Scientist: The target is a DUF982 domain-containing protein from an unclassified Mesorhizobium.

Target sequence: MTCERDVGTFEEPVTVLLSSGKVSVSSTREAAEMLLYRWPIGETGRRIQARMACMKVLGGGSAPEVARVAFLNAAKEAKILTA

Starting binder: NFLKNLTEEQRKEYLELDQSEKKIGKELQKAREEKKKGKFSKEFKEKLRKQKDIVIERIEKLKEKVKDNPEAVVALNVMKMYIMYVMKLYGLNQ

Computed backbone of the complex, before any changes:
């Protein structure tokens, strides 16, 4: 059984549009993996902040909402945030 | 965006490091999907650790080249911590 703190489950998903289509991200671990190998080419300040937030949440130092907000802001900056 | 404050060559090196990190992530995901037990062989772990070490070494070399750009140094430190952290999540920490 995976608890919320093991993967940092989000209270609400963040949906992004990738070349493969829409992907709904529901946890900090999913966000962390997307920031690693499914993110658009280039680097932005919000992506860096989102990576730091994900590490802190998964390490037990912050609530998952912190990572969700940071990830949402990174997706908005990268112009992949969608409904 | 801190990338605009880098030379063209430094920006290319940063983005190549980002692509190398991405490649490690894709290999981890692909291997996990192919390995039904969810554990990695010792040989695979060693391969990825060597790849991580190469990327970290290149990160440190670029940090020296961009030491006058604090934002670039922070970004590279985050990249280093991130690749190490993700490998820990897959059970590949040293």
């Amino acid at each position: 059984m995976t608890c919320e703190r093991d993967v940092g489950t989000f209270e609400e998903p963040v949906t992004v549009l990738l070349s493969s289509g829409k992907v709904s991200v529901s946890s900090t671990r999913e966000a962390a993996e997307m920031l690693l190998y499914r993110w658009p080419i280039g680097e932005t300040g919000r992506r860096i902040q989102a990576r730091m937030a994900c590490m802190k949440v998964l390490g037990g130092g912050s609530a998952p909402e912190v990572a969700r907000v940071a990830f949402l802001n990174a997706a908005k900056e990268a112009k992949i945030l969608t409904a | 965006n801190f990338l605009k404050n880098l030379t063209e060559e430094q920006r290319k090196e940063y983005l190549e490091l980002d692509q190398s990190e991405k490649k490690i992530g894709k290999e981890l995901q692909k291997a996990r999907e192919e390995k039904k037990k969810g554990k990695f062989s010792k040989e695979f772990k060693e391969k990825l650790r060597k790849q991580k070490d190469i990327v970290i070494e290149r990160i440190e070399k670029l940090k020296e080249k961009v030491k006058d750009n604090p934002e670039a140094v922070v970004a590279l430190n985050v990249m280093k911590m991130y690749i190490m952290y993700v490998m820990k999540l897959y059970g590949l920490n040293q």

Colleague: However plausible they seem, the structures and binding effects here are all computed, not measured.

Scientist: What happens in the first trial, with L3F, D18E and E21K in the binder?

Colleague: It is predicted to bind far worse. Originally, binder Leu3 rests against target Glu43, while binder Asp18 and Glu21 form salt bridges with target Arg47 and Arg51, respectively. The variant has no reliable placement. Lysine may repel that Arg51, but the three effects can't be separated. The start remains the working design.

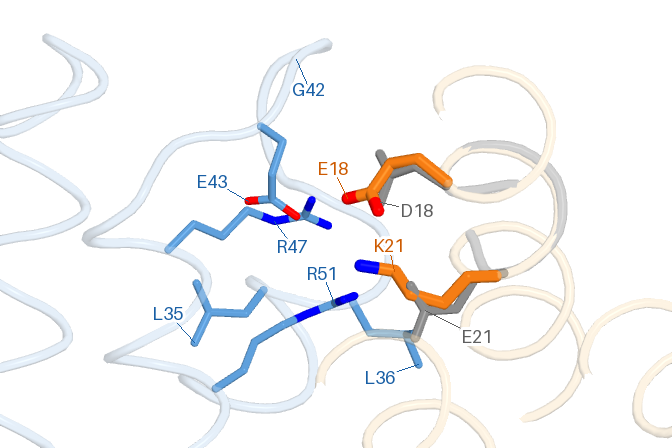
D18E and E21K overlaid on the earlier pose, with old side chains gray, new ones orange and target residues, including Arg47 and Arg51, blue. These views use one predicted model apiece and draw its polar contacts as dashes; a bond that most other predictions lack is treated as absent in the text.

Scientist: And V74I, in the binder's third helix?

Colleague: Predicted binding is about the same. Neither valine nor the larger isoleucine makes lasting contact with the target, and Val74 stays.

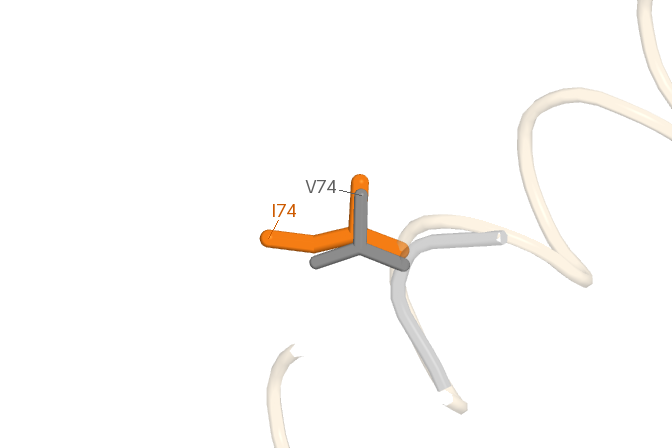
V74I, with no target residue close enough to draw.

Scientist: How about E21Q with K26F, in the first helix?

Colleague: That pair is predicted to bind worse and is dropped. Binder Gln21 still touches target Leu36, but the salt bridge to target Arg51 becomes a hydrogen bond. Binder Phe26 only grazes target Tyr37, which the lysine lay against. Either the lost charge attraction or the looser packing could be responsible.

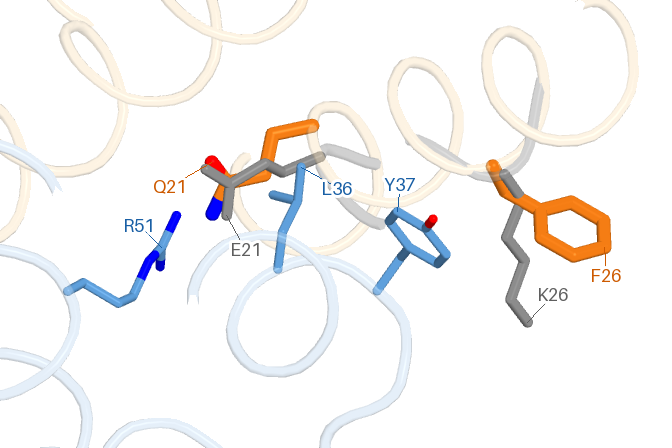
E21Q and K26F beside target Leu36, Tyr37 and Arg51.

Scientist: What do Y14F, K22L and Y82A do?

Colleague: The variant is predicted to bind far worse, with no dependable pose, so it is set aside. In the working design, binder Tyr14 hydrogen-bonds to target Glu43, and binder Lys22 touches target Tyr37. Binder Tyr82 nestles among target Ala32, Leu36, Arg51 and Met55, hydrogen-bonding to the alanine's backbone. Losing the hydroxyl at 14 and the ring at 82 could both be costly.

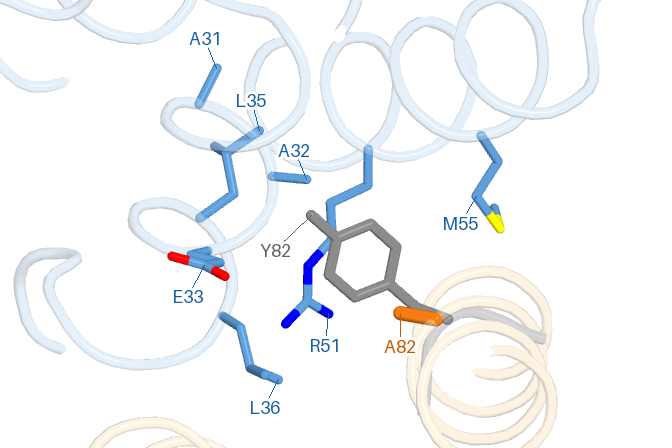
Y82A overlaid on the earlier pose, near target Ala32, Leu36, Arg51 and Met55.

Scientist: What about D18L and K22S?

Colleague: This one is predicted to bind better, and becomes the working design. Binder Asp18 paired with target Arg47 but also sat near the negative charge of target Glu43. Leucine gives up the salt bridge and packs against that glutamate, so relief of repulsion may explain the gain. Binder Ser22 keeps the contact with target Tyr37 and may contribute too.

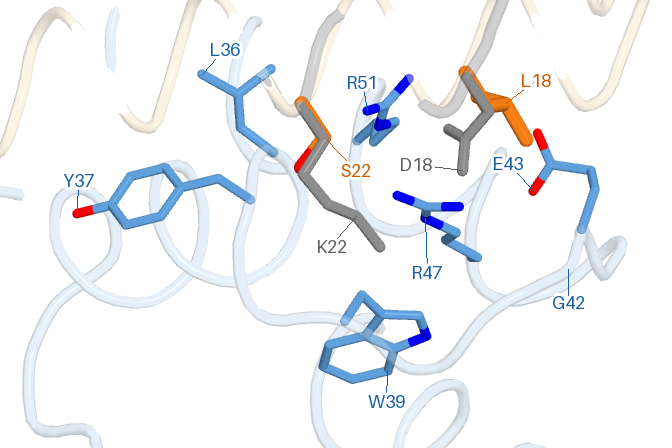
D18L and K22S with target Tyr37, Glu43 and Arg47.

Scientist: How does a trial of Q19K, K26S and L89R go?

Colleague: It is predicted to bind about as well, and none is kept. Binder position 19 has no stable contact either way, and binder Ser26 still meets target Tyr37. Binder Arg89 touches target Arg29, as the leucine did, and adds a salt bridge to target Glu33. Repulsion between the arginines may offset that attraction.

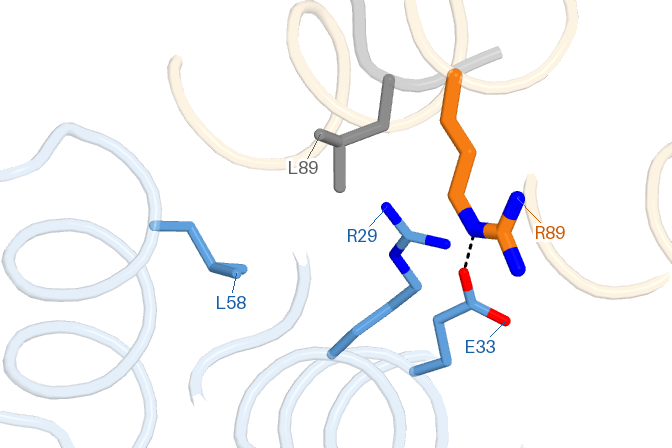
L89R with target Arg29, Glu33 and Leu58.

Scientist: And E21D, V78K and M81I?

Colleague: Predicted binding is far worse, so the working design stands. No trustworthy pose emerges, leaving only the old contacts as clues. Binder Val78 lies against target Ile48 and Met52, a greasy spot likely to disfavor lysine, and binder Met81 meets target Met55. The shorter aspartate at 21 might also struggle to reach target Arg51.

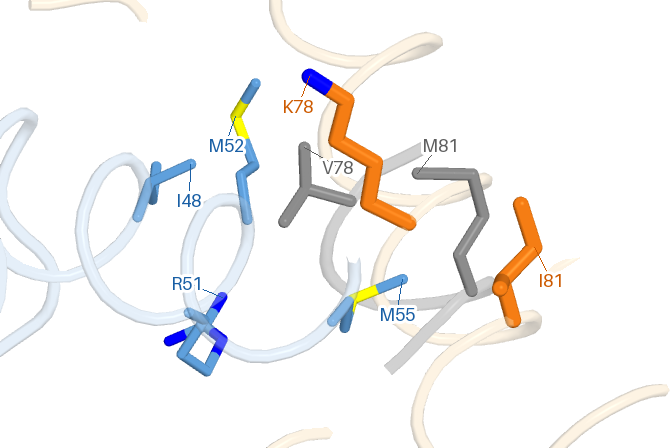
V78K and M81I near target Ile48, Arg51, Met52 and Met55.

Scientist: What does K26S do alone?

Colleague: It leaves predicted binding essentially unchanged. Both side chains touch target Tyr37, so the lysine's length and charge seem to add little in this design. The binder keeps Lys26.

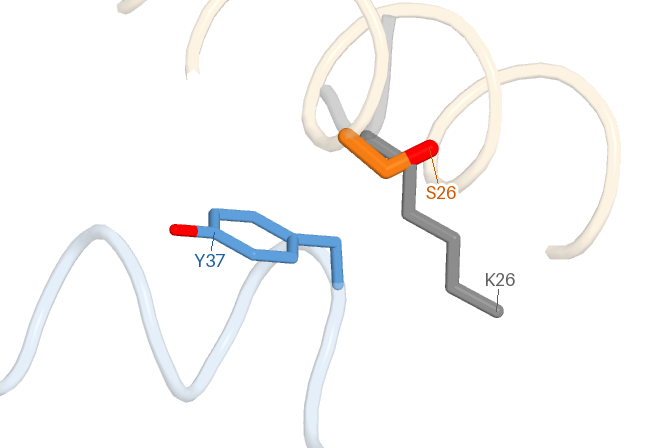
K26S beside target Tyr37.

Scientist: What comes of Y14S, V78I and Y82L?

Colleague: The combination is predicted to bind far worse and is discarded. Binder Ser14 loses the tyrosine's hold on target Glu43. Binder Ile78 and Leu82 still pack around target Met55, but leucine cannot supply the hydrogen bond to target Ala32. The binder also shifts, breaking its Glu21 salt bridge with target Arg51. Hydrophobic contact alone apparently doesn't preserve the arrangement.

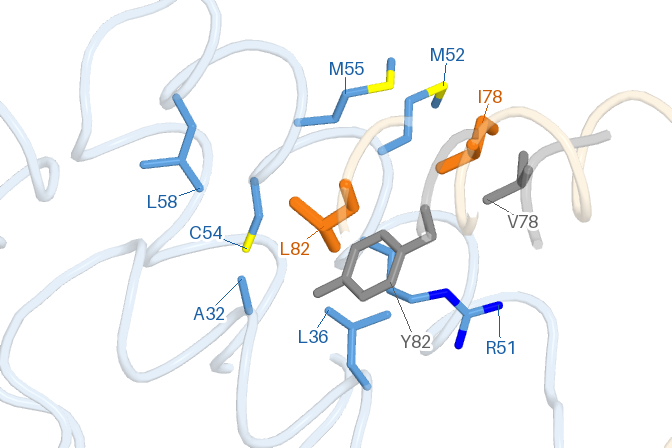
Y82L and V78I among target Ala32, Leu36, Arg51, Met52 and Met55.

Scientist: And the replacement A75G?

Colleague: There is no real change in predicted binding. Alanine and glycine both merely brush target Ile48, so the methyl group seems to matter little here. It isn't adopted.

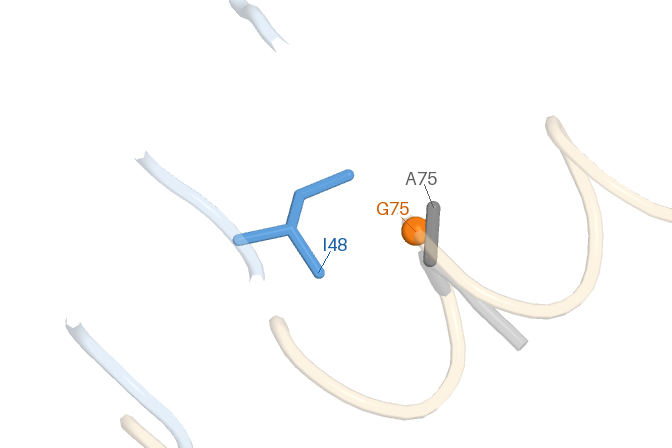
A75G near target Ile48.

Scientist: What about E21Y?

Colleague: With that single replacement, the binder is predicted to bind far worse and can't be placed reliably. Binder Glu21 fits against target Leu36 while pairing with target Arg51. A bulky, neutral tyrosine cannot make that salt bridge and may crowd the site, so the glutamate stays.

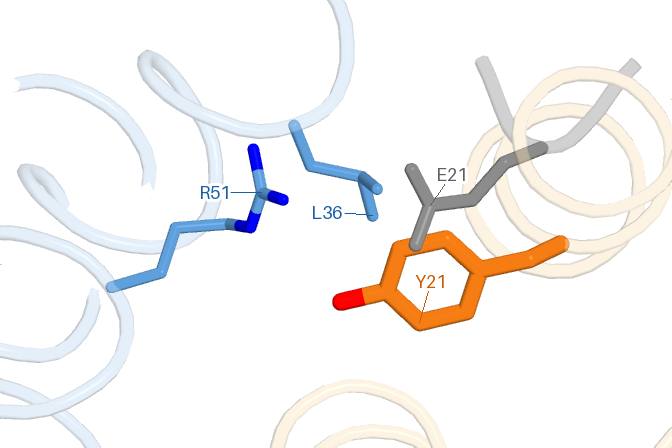
E21Y with target Leu36 and Arg51.

Scientist: How do Y14K and L89E fare?

Colleague: They give a design predicted to bind far worse, and both are dropped. Lysine might look like a good partner for target Glu43, but it may not reproduce binder Tyr14's packing and hydrogen bond. Binder Leu89 touches target Arg29, and a glutamate there could be repelled by nearby target Glu33. With the pose uncertain, both ideas are conjecture.

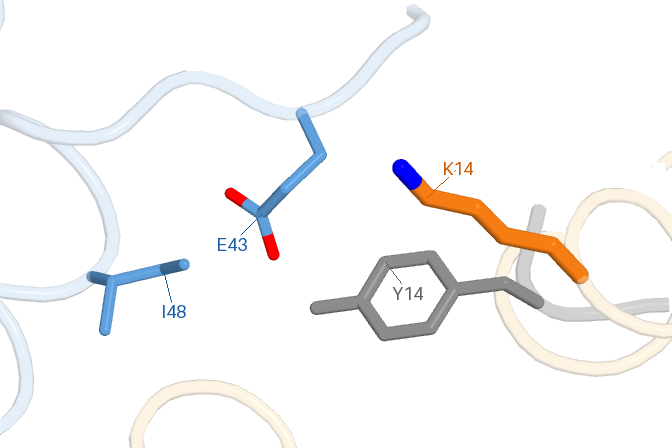
Y14K overlaid on the earlier pose, near target Glu43 and Ile48.

Scientist: And Y14K paired with E21Q?

Colleague: That is also predicted to bind far worse, with no credible pose. It removes both the binder's ring against target Glu43 and its negative charge facing target Arg51, plausibly weakening separate anchors at once. The working design is unchanged.

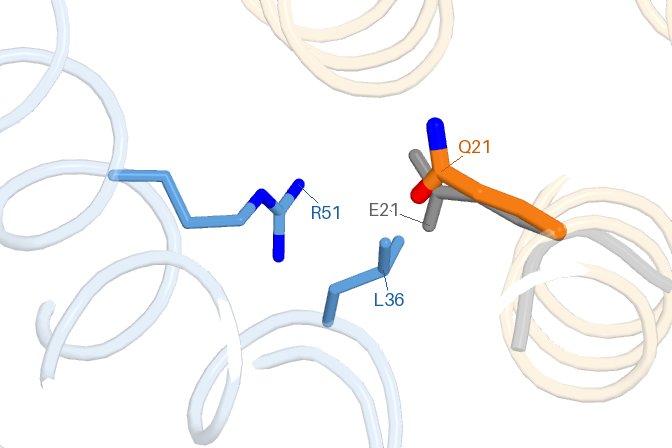
E21Q beside target Leu36 and Arg51.

Scientist: What happens with S22L, K26I and Y82E?

Colleague: Binding is predicted to be far worse, and none carries forward. Binder Leu22 still touches target Tyr37, but binder Ile26 loses it. Binder Glu82 forms a salt bridge with target Arg51 and keeps target Met55, yet gives up target Ala32 and Leu36 as the binder moves. The new charge pair seems unable to repay the lost packing.

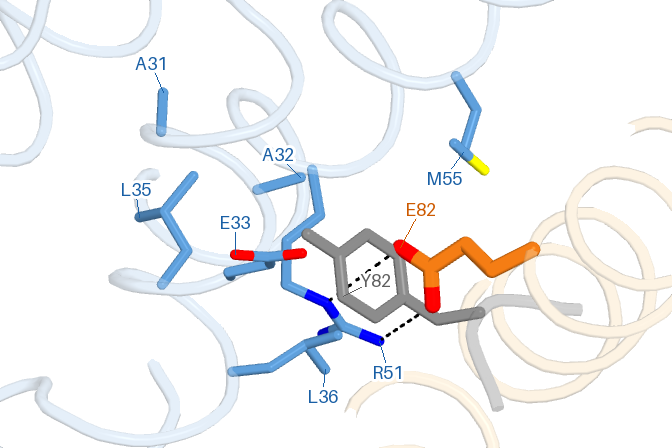
Y82E among target Ala32, Leu36, Arg51 and Met55.

Scientist: What about L18R?

Colleague: It is predicted to bind worse, so binder Leu18 stays. In place of leucine's contact with target Glu43, arginine hydrogen-bonds to the backbone of target Trp39, Pro40 and Gly42, but sits against positively charged target Arg47. Elsewhere, binder Tyr82 and Tyr90 lose hydrogen bonds to target Ala32 and Glu33. Repulsion and those losses may outweigh the new bonds.

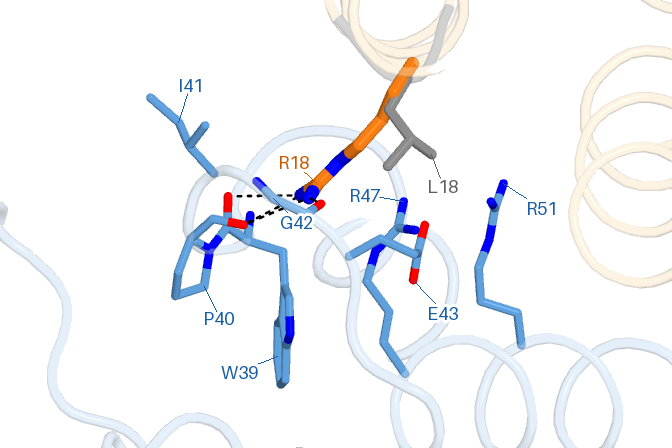
L18R with target Trp39, Pro40, Ile41, Gly42 and Arg47.

Scientist: And V74I, A75G and L89R together?

Colleague: This variant is predicted to bind better, and all three enter the working design. Binder Ile74 now reaches target Met52, while binder Gly75 still only skims target Ile48. Binder Arg89 pairs with target Glu33 despite lying near target Arg29, which binder Arg32 no longer approaches. Each replacement appeared earlier in a neutral trial, so small benefits may be adding up, with none individually creditable.

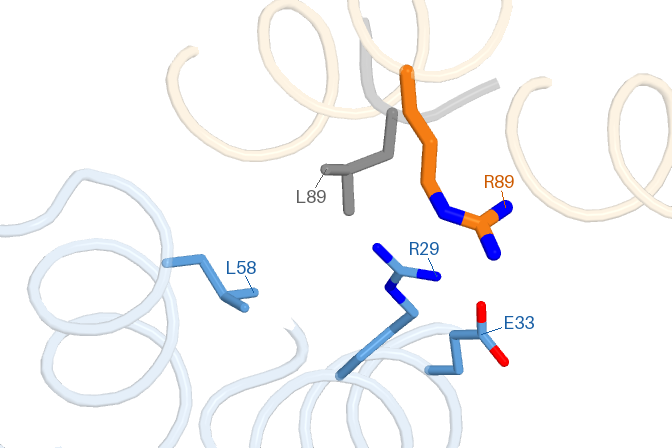
L89R beside target Arg29, Glu33 and Leu58.

Scientist: What does N5E do, in the binder's opening loop?

Colleague: The result is predicted to bind better, and Glu5 is kept. Neither residue has a persistent target contact, so direct interactions don't explain it. Elsewhere, binder Phe2 gains target Thr44, binder Ile74 moves from target Met52 to Ile48, and binder Leu18 leaves target Glu43. The effect may be indirect.

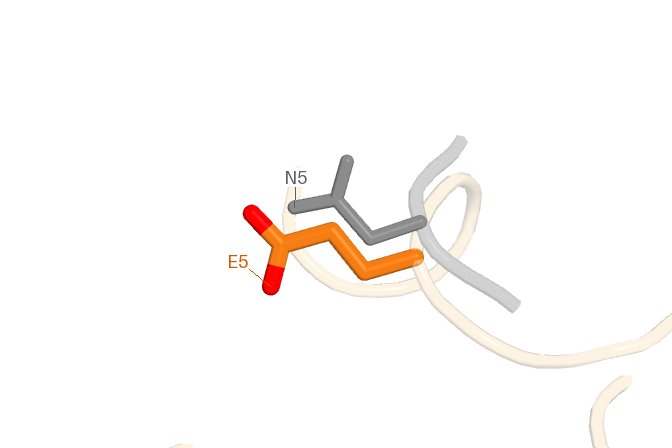
N5E, with no target residue near enough to show.

Scientist: And K26S on this working design?

Colleague: Here it is predicted to bind worse, so binder Lys26 remains. Serine still touches target Tyr37, but binder Tyr82 loses the hydrogen bond it now makes to that tyrosine and gains contact with target Ala32. Since the same replacement was neutral earlier, its cost probably depends on the surrounding interface.

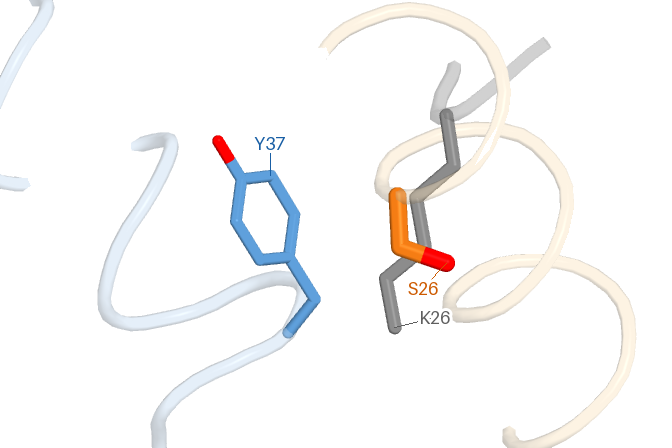
K26S next to target Tyr37.

Scientist: Which design comes out best overall?

Colleague: The one carrying N5E, D18L, K22S, V74I, A75G and L89R. It is predicted to bind far better than the start, with a confidently modelled interface.

Final binder: NFLKELTEEQRKEYLELLQSESKIGKELQKAREEKKKGKFSKEFKEKLRKQKDIVIERIEKLKEKVKDNPEAVIGLNVMKMYIMYVMKRYGLNQ

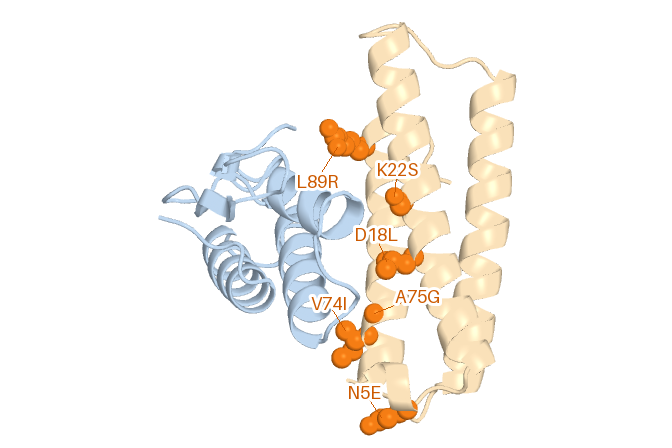
The whole final complex, with the target pale blue, the binder pale orange and side chains that differ from the start as orange spheres.

Scientist: So what does this target want from a binder?

Colleague: On the binder's first helix, the predictions favor glutamate at 21 against target Leu36 and Arg51, tyrosine at 14 hydrogen-bonding to target Glu43, and Ser22 and Lys26 against target Tyr37. At binder position 18, neutral leucine does better than arginine and, alongside K22S, better than aspartate.

On the third helix, they favor hydrophobic side chains at 74, 78, 81 and 85, covering target Ile48, Met52, Met55 and Leu58. Binder Tyr82 combines packing with a hydrogen bond, and binder Arg89 pairs with target Glu33. In the opening loop, they favor Glu5, for unclear reasons.

They disfavor replacing binder Glu21, Tyr14 or Tyr82, or putting lysine at 78, though among these only position 21 was changed alone. They also argue against gaining a salt bridge or hydrogen bond at the expense of existing packing.